Client: The target is the Imm33-like domain-containing protein from Asaia: MILDIMQKSICQKYNSDFFPPMENDKVGISKNVREGARPLNGLRIKPEGDTSGWYIWGGMEMLNDDDFFLPLHYSHIPSWEKLIIPYLALAPGWRFLITENYEDVWFDFDTFQSILR

My starting nanobody is: QVQLQESGGGLVQAGGSLRLSCAASGTTLKNRYVGWYRQAPGKERELVAGISGSYYKTYADSVKGRFTISRDNAKNTVYLQMNSLKPEDTAVYYCAVQRVIVGGVVGLITYWGQGTQVTVSS

Consultant: All structures and outcomes here are computed predictions, with no binding measurements behind them.

Client: Numbering each chain sequentially, is the Ser54→Arg mutant a poorer binder than the starting sequence?

Consultant: No, it is predicted to bind better. In the binder's CDR2, Ser54 hydrogen-bonds to target Tyr102 and Asp104. Arginine forms a salt bridge with Asp104 and a hydrogen bond to the target's Glu103 backbone as the pose shifts. Pairing opposite charges probably helps. This mutant becomes the parent sequence.

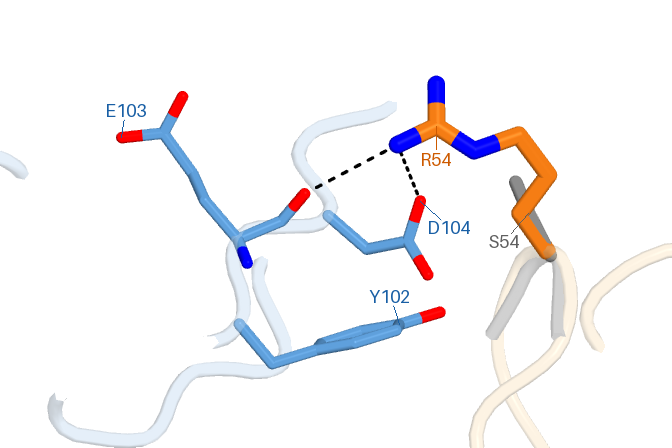
Ser54→Arg beside target Tyr102, Glu103 and Asp104, with the old side chain gray, the new orange and target residues blue. In every panel, a dashed line is a polar contact in that particular model; a bond that most other predictions lack is treated as absent in the text.

Client: How would you tag Tyr56→Val: better, worse or tied?

Consultant: Far worse, by prediction. This CDR2 tyrosine lies against target Pro39, Met60, Leu97, Thr99 and Tyr102. With valine, no reliable binding arrangement emerges, suggesting that this largely hydrophobic patch needs the broad ring.

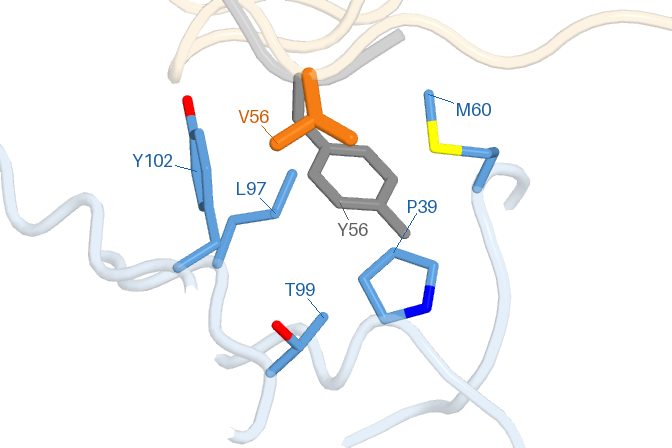
Tyr56→Val overlaid on the parent pose, with target Pro39, Met60, Leu97, Thr99 and Tyr102.

Client: Do Ser52→Glu and Tyr56→Lys together bring stronger binding?

Consultant: No, predicted binding weakens sharply. In a shifted pose, Glu52 meets target Pro39, Met60 and Leu97 and hydrogen-bonds to Asn41, where serine made little contact. Lys56, however, only grazes Met60. The glutamate's gains apparently cannot replace the ring.

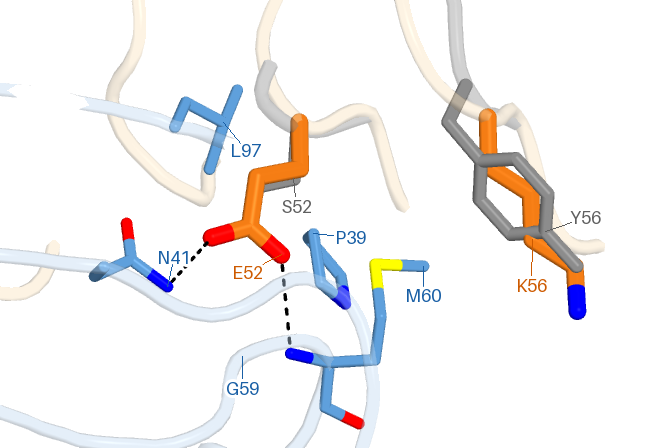
Ser52→Glu and Tyr56→Lys, old binder overlaid on the new pose, near target Pro39, Asn41, Met60 and Leu97.

Client: Judge Gln98→Thr with Leu108→Phe, both in CDR3: does binding drop?

Consultant: No, it is predicted to climb. Leu108 touches target Met62 and Leu63, whereas phenylalanine keeps Met62 and reaches the aromatic Trp57, Phe68 and Phe69. Thr98 rests against target Met62, giving up glutamine's Glu61 contact and hydrogen bond to the Met62 backbone. Aromatic packing is a plausible explanation, though the substitutions arrive together. Both join the parent sequence.

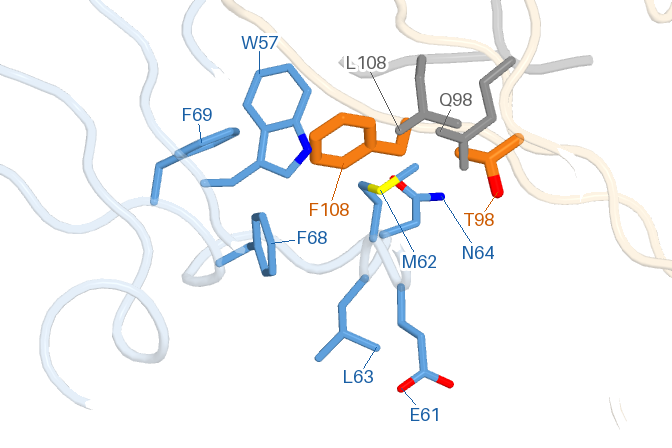
Gln98→Thr and Leu108→Phe among target Trp57, Glu61, Met62, Phe68 and Phe69.

Client: Should I expect Arg32→Tyr with Tyr33→Thr to leave binding intact or change it?

Consultant: Expect it to stay about the same. In CDR1, neither residue at position 32 makes a lasting contact. Thr33 keeps tyrosine's contacts with target Met60 and Met62 and trades a hydrogen bond to Asn41 for one to Glu61, seemingly an even exchange. The parent sequence stays.

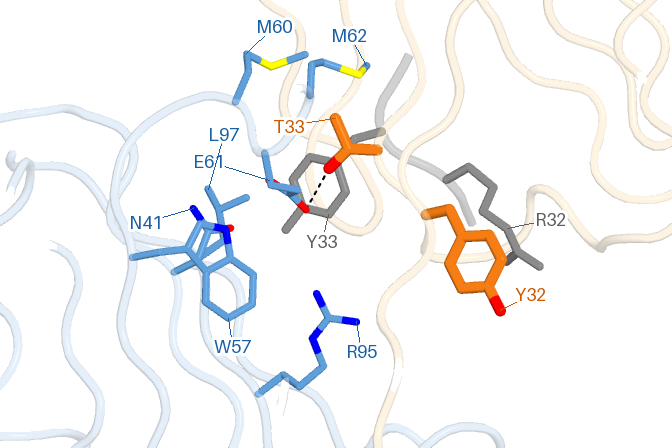
Arg32→Tyr and Tyr33→Thr near target Asn41, Met60, Glu61 and Met62.

Client: Which way does affinity move with Tyr33→Arg and Phe108→Tyr?

Consultant: Steeply downward, in the prediction. Arg33 gains a salt bridge with target Glu61 but loses Asn41 and Met62. Tyr108 leaves target Trp57, Phe68 and Phe69 to lie along Met62, Leu63 and Asn64. The new charge pair does not appear to compensate.

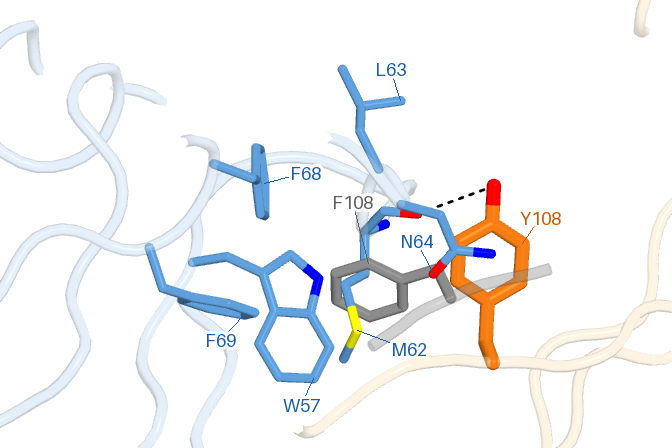
Phe108→Tyr in the double mutant, with target Trp57, Met62, Leu63, Asn64, Phe68 and Phe69.

Client: Is Phe108→Tyr alone a poorer binder than the parent sequence?

Consultant: Yes, it is predicted to be poorer. The ring again leaves the target's aromatic cluster and hydrogen-bonds to the Met62 backbone, perhaps because a hydroxyl is costly to bury there. The decline is smaller than with the pair, suggesting that Arg33 adds its own penalty in that mutant.

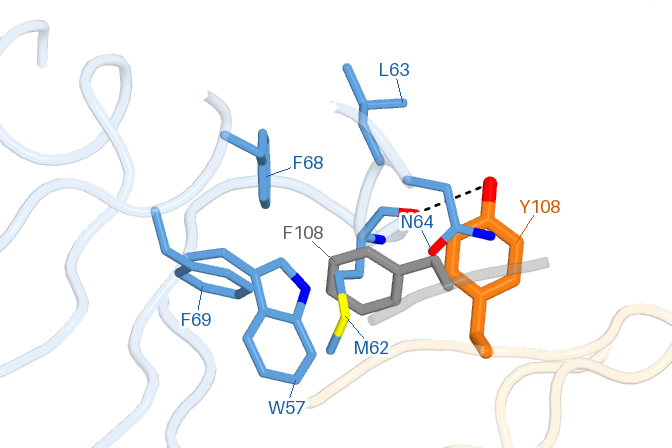
Phe108→Tyr alone, with target Trp57, Met62, Leu63, Asn64, Phe68 and Phe69.

Client: Is Tyr56→Ile with Phe108→Gln better, worse or tied?

Consultant: Far worse in the model, with no dependable pose. The binder loses both the ring against target Pro39 and Tyr102 and the ring against Trp57, Phe68 and Phe69. Either loss could be responsible.

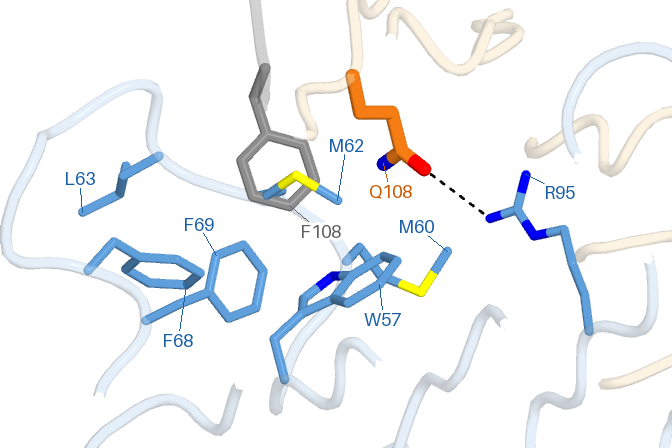
Phe108→Gln in the double mutant, with target Trp57, Met62, Phe68 and Phe69.

Client: Do Arg54→Val, Val100→Gly and Val102→Thr strengthen binding?

Consultant: No, predicted binding falls greatly, and the binder cannot be placed with confidence. In the parent sequence, Arg54 pairs with target Asp104, while CDR3's Val100 touches target Trp57 and Val102 touches Ile45 and Ser114. A charge and hydrophobic surface disappear together, so their costs cannot be separated.

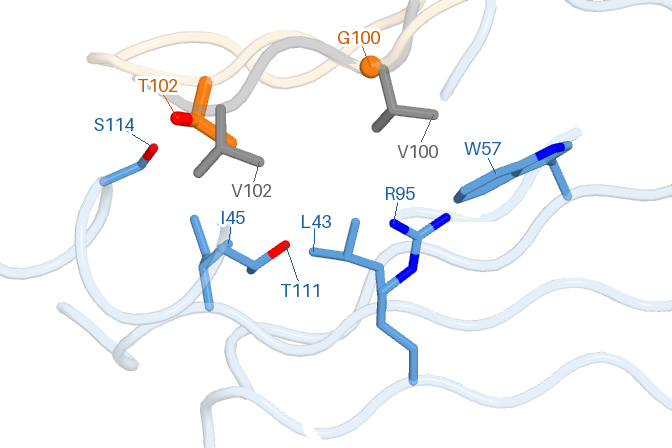
Val100→Gly and Val102→Thr overlaid on the parent pose, near target Ile45, Trp57 and Ser114.

Client: What is your verdict on Tyr56→Asn with Val102→His: does binding drop?

Consultant: Yes, it is predicted to drop heavily, leaving the pose uncertain. Small, polar asparagine probably cannot cover the patch around target Pro39 and Leu97. Histidine may suit target Ile45 less well than valine does, but losing Tyr56 could suffice.

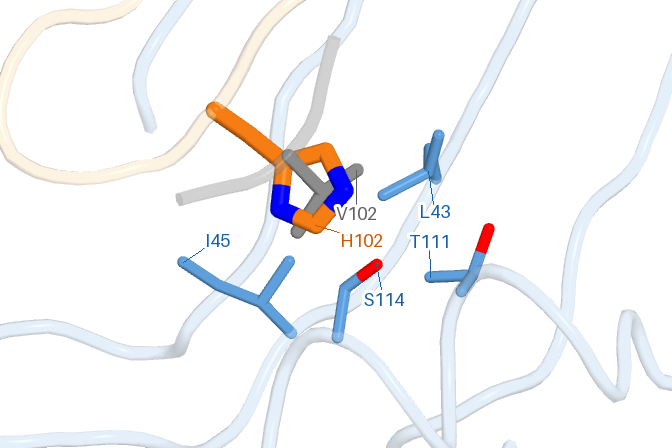
Val102→His overlaid on the parent pose, near target Leu43, Ile45, Thr111 and Ser114.

Client: Should I expect Arg54→Ala to preserve binding or change it?

Consultant: Expect a large change for the worse. Arginine contacts target Trp106 and forms the salt bridge with Asp104, while alanine offers only backbone hydrogen bonds to Tyr102 and Asp104. This single substitution points to the long, positive side chain as important.

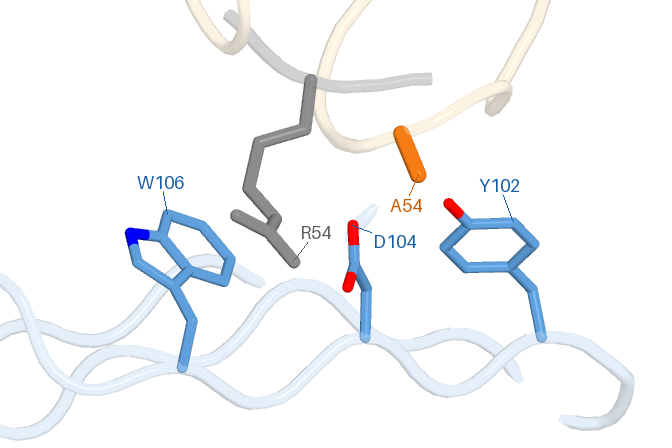
Arg54→Ala beside target Tyr102, Asp104 and Trp106.

Client: In which direction does affinity go with Tyr56→Leu and Val106→Ile?

Consultant: The prediction goes far downward. The binder adopts a different pose, with Leu56 against target Leu72, His76 and Trp80, away from the tyrosine's patch. In CDR3, Ile106 keeps valine's contacts with target Tyr55 and Phe69 and adds Leu116. Hydrophobicity alone seems insufficient at position 56.

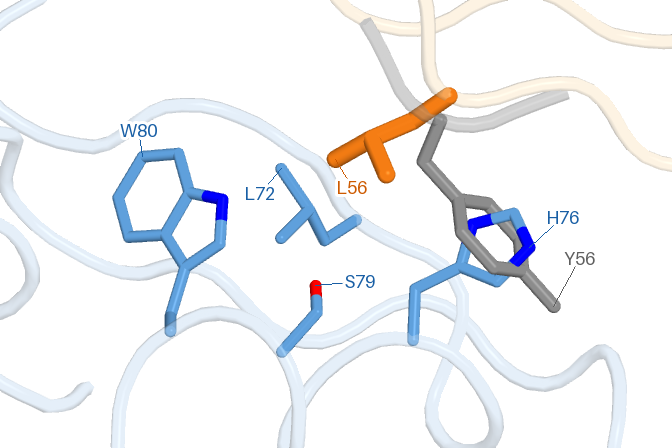
Tyr56→Leu, old binder overlaid on the new pose, near target Leu72, His76 and Trp80.

Client: Does combining Val100→Ile, Gly104→Thr and Val105→Thr give a poorer binder?

Consultant: No, a better one is predicted. The longer Ile100 keeps valine's contact with target Trp57 and adds Leu43. Thr105 settles against target Tyr55, which valine only brushed, while Thr104, like glycine, stays peripheral. Closer CDR3 packing may explain the gain, though no substitution is isolated. All three enter the parent sequence.

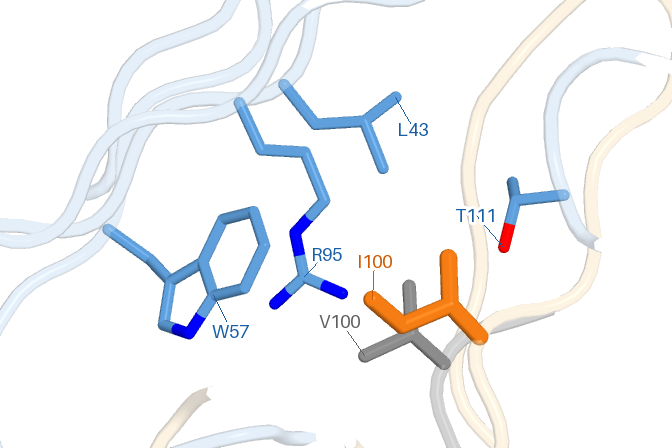
Val100→Ile near target Leu43, Trp57, Arg95 and Thr111.

Client: Which tag fits Thr105→Ser with Phe108→Trp: better, worse or tied?

Consultant: Worse, as modelled. Ser105 still touches target Tyr55. Trp108 keeps all of phenylalanine's partners, adds target Leu63 and hydrogen-bonds to the Met62 and Leu63 backbone. These contacts do not explain the decline.

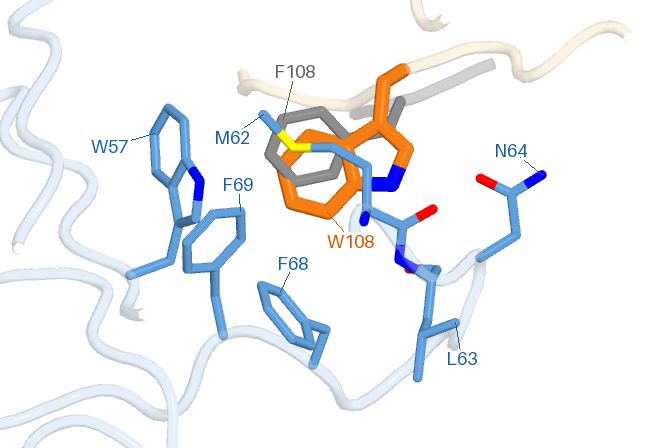
Phe108→Trp among target Trp57, Met62, Leu63, Phe68 and Phe69.

Client: Do Ser52→Lys and Arg54→Tyr make binding stronger?

Consultant: No, computed binding is much weaker. Lys52, like serine, only skims the target. Tyr54 holds no lasting contact, forfeiting arginine's hold on target Asp104 and Trp106. A positive charge at position 52 apparently cannot stand in for it.

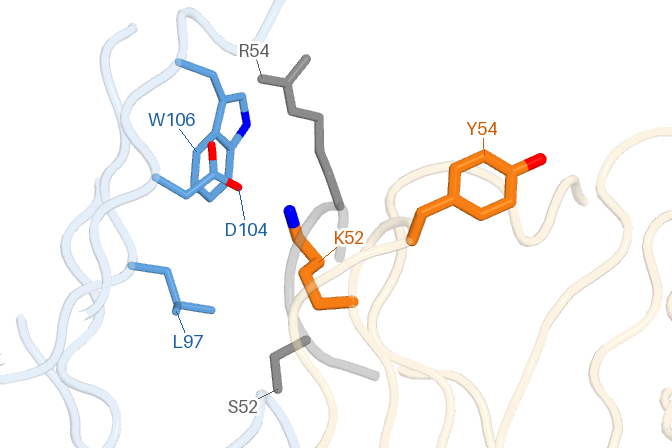
Ser52→Lys and Arg54→Tyr, old binder overlaid on the new pose, near target Leu97, Asp104 and Trp106.

Client: Judge Thr110→Met: does binding fall?

Consultant: Yes, it is predicted to fall. At this CDR3 position, both residues make only glancing contact with target Met62. Elsewhere, binder Val106 loses target Phe69 while binder Tyr37 and Ser52 gain contacts, so the cause is unclear.

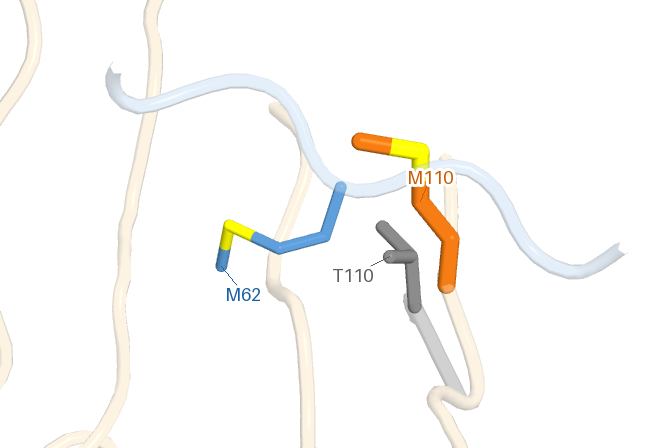
Thr110→Met beside target Met62.

Client: Should I expect Arg54→Ile with Gly103→Met to alter binding?

Consultant: Yes, expect it to worsen greatly. In a shifted pose, Ile54 touches target Asp104 but cannot form arginine's salt bridge. In CDR3, Gly103 sits lightly beside target Ile45, and methionine finds no steady partner. The lost charge is the likelier cause, given the alanine result.

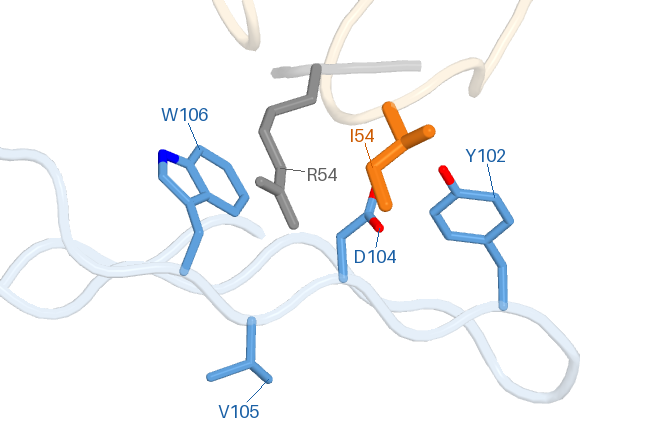
Arg54→Ile beside target Tyr102, Asp104, Val105 and Trp106.

Client: Which design is best overall, and what does this target want?

Consultant: The best carries Ser54→Arg, Gln98→Thr, Val100→Ile, Gly104→Thr, Val105→Thr and Leu108→Phe. It is predicted to bind far better than the starting nanobody, with a confidently modelled interface.

Its sequence is: QVQLQESGGGLVQAGGSLRLSCAASGTTLKNRYVGWYRQAPGKERELVAGISGRYYKTYADSVKGRFTISRDNAKNTVYLQMNSLKPEDTAVYYCAVTRIIVGTTVGFITYWGQGTQVTVSS

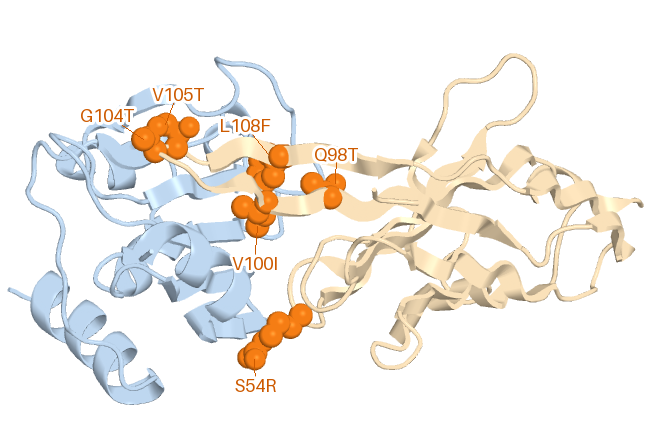
The final complex, with the target pale blue, the binder pale orange and side chains that differ from the start as orange spheres.

Consultant: The predictions favor three anchors on the binder. Arg54 supplies a long, positive side chain for target Asp104, Tyr56 spreads a ring across target Pro39, Leu97, Thr99 and Tyr102, and Phe108 places a nonpolar ring among target Trp57, Met62, Phe68 and Phe69.

Around these, they favor branched CDR3 side chains, although these are not tested singly: Ile100 against target Leu43 and Trp57, Val102 against Ile45 and Ile115, Thr105 and Val106 against Tyr55, and Thr98 against Met62. Binder positions 32 and 33 tolerate tyrosine and threonine as a pair.

They disfavor uncharged replacements for Arg54, nonaromatic residues at 56, a hydroxyl on the ring at 108 and methionine at 110. Extra hydrogen bonds or salt bridges do not appear to repay the loss of an aromatic anchor.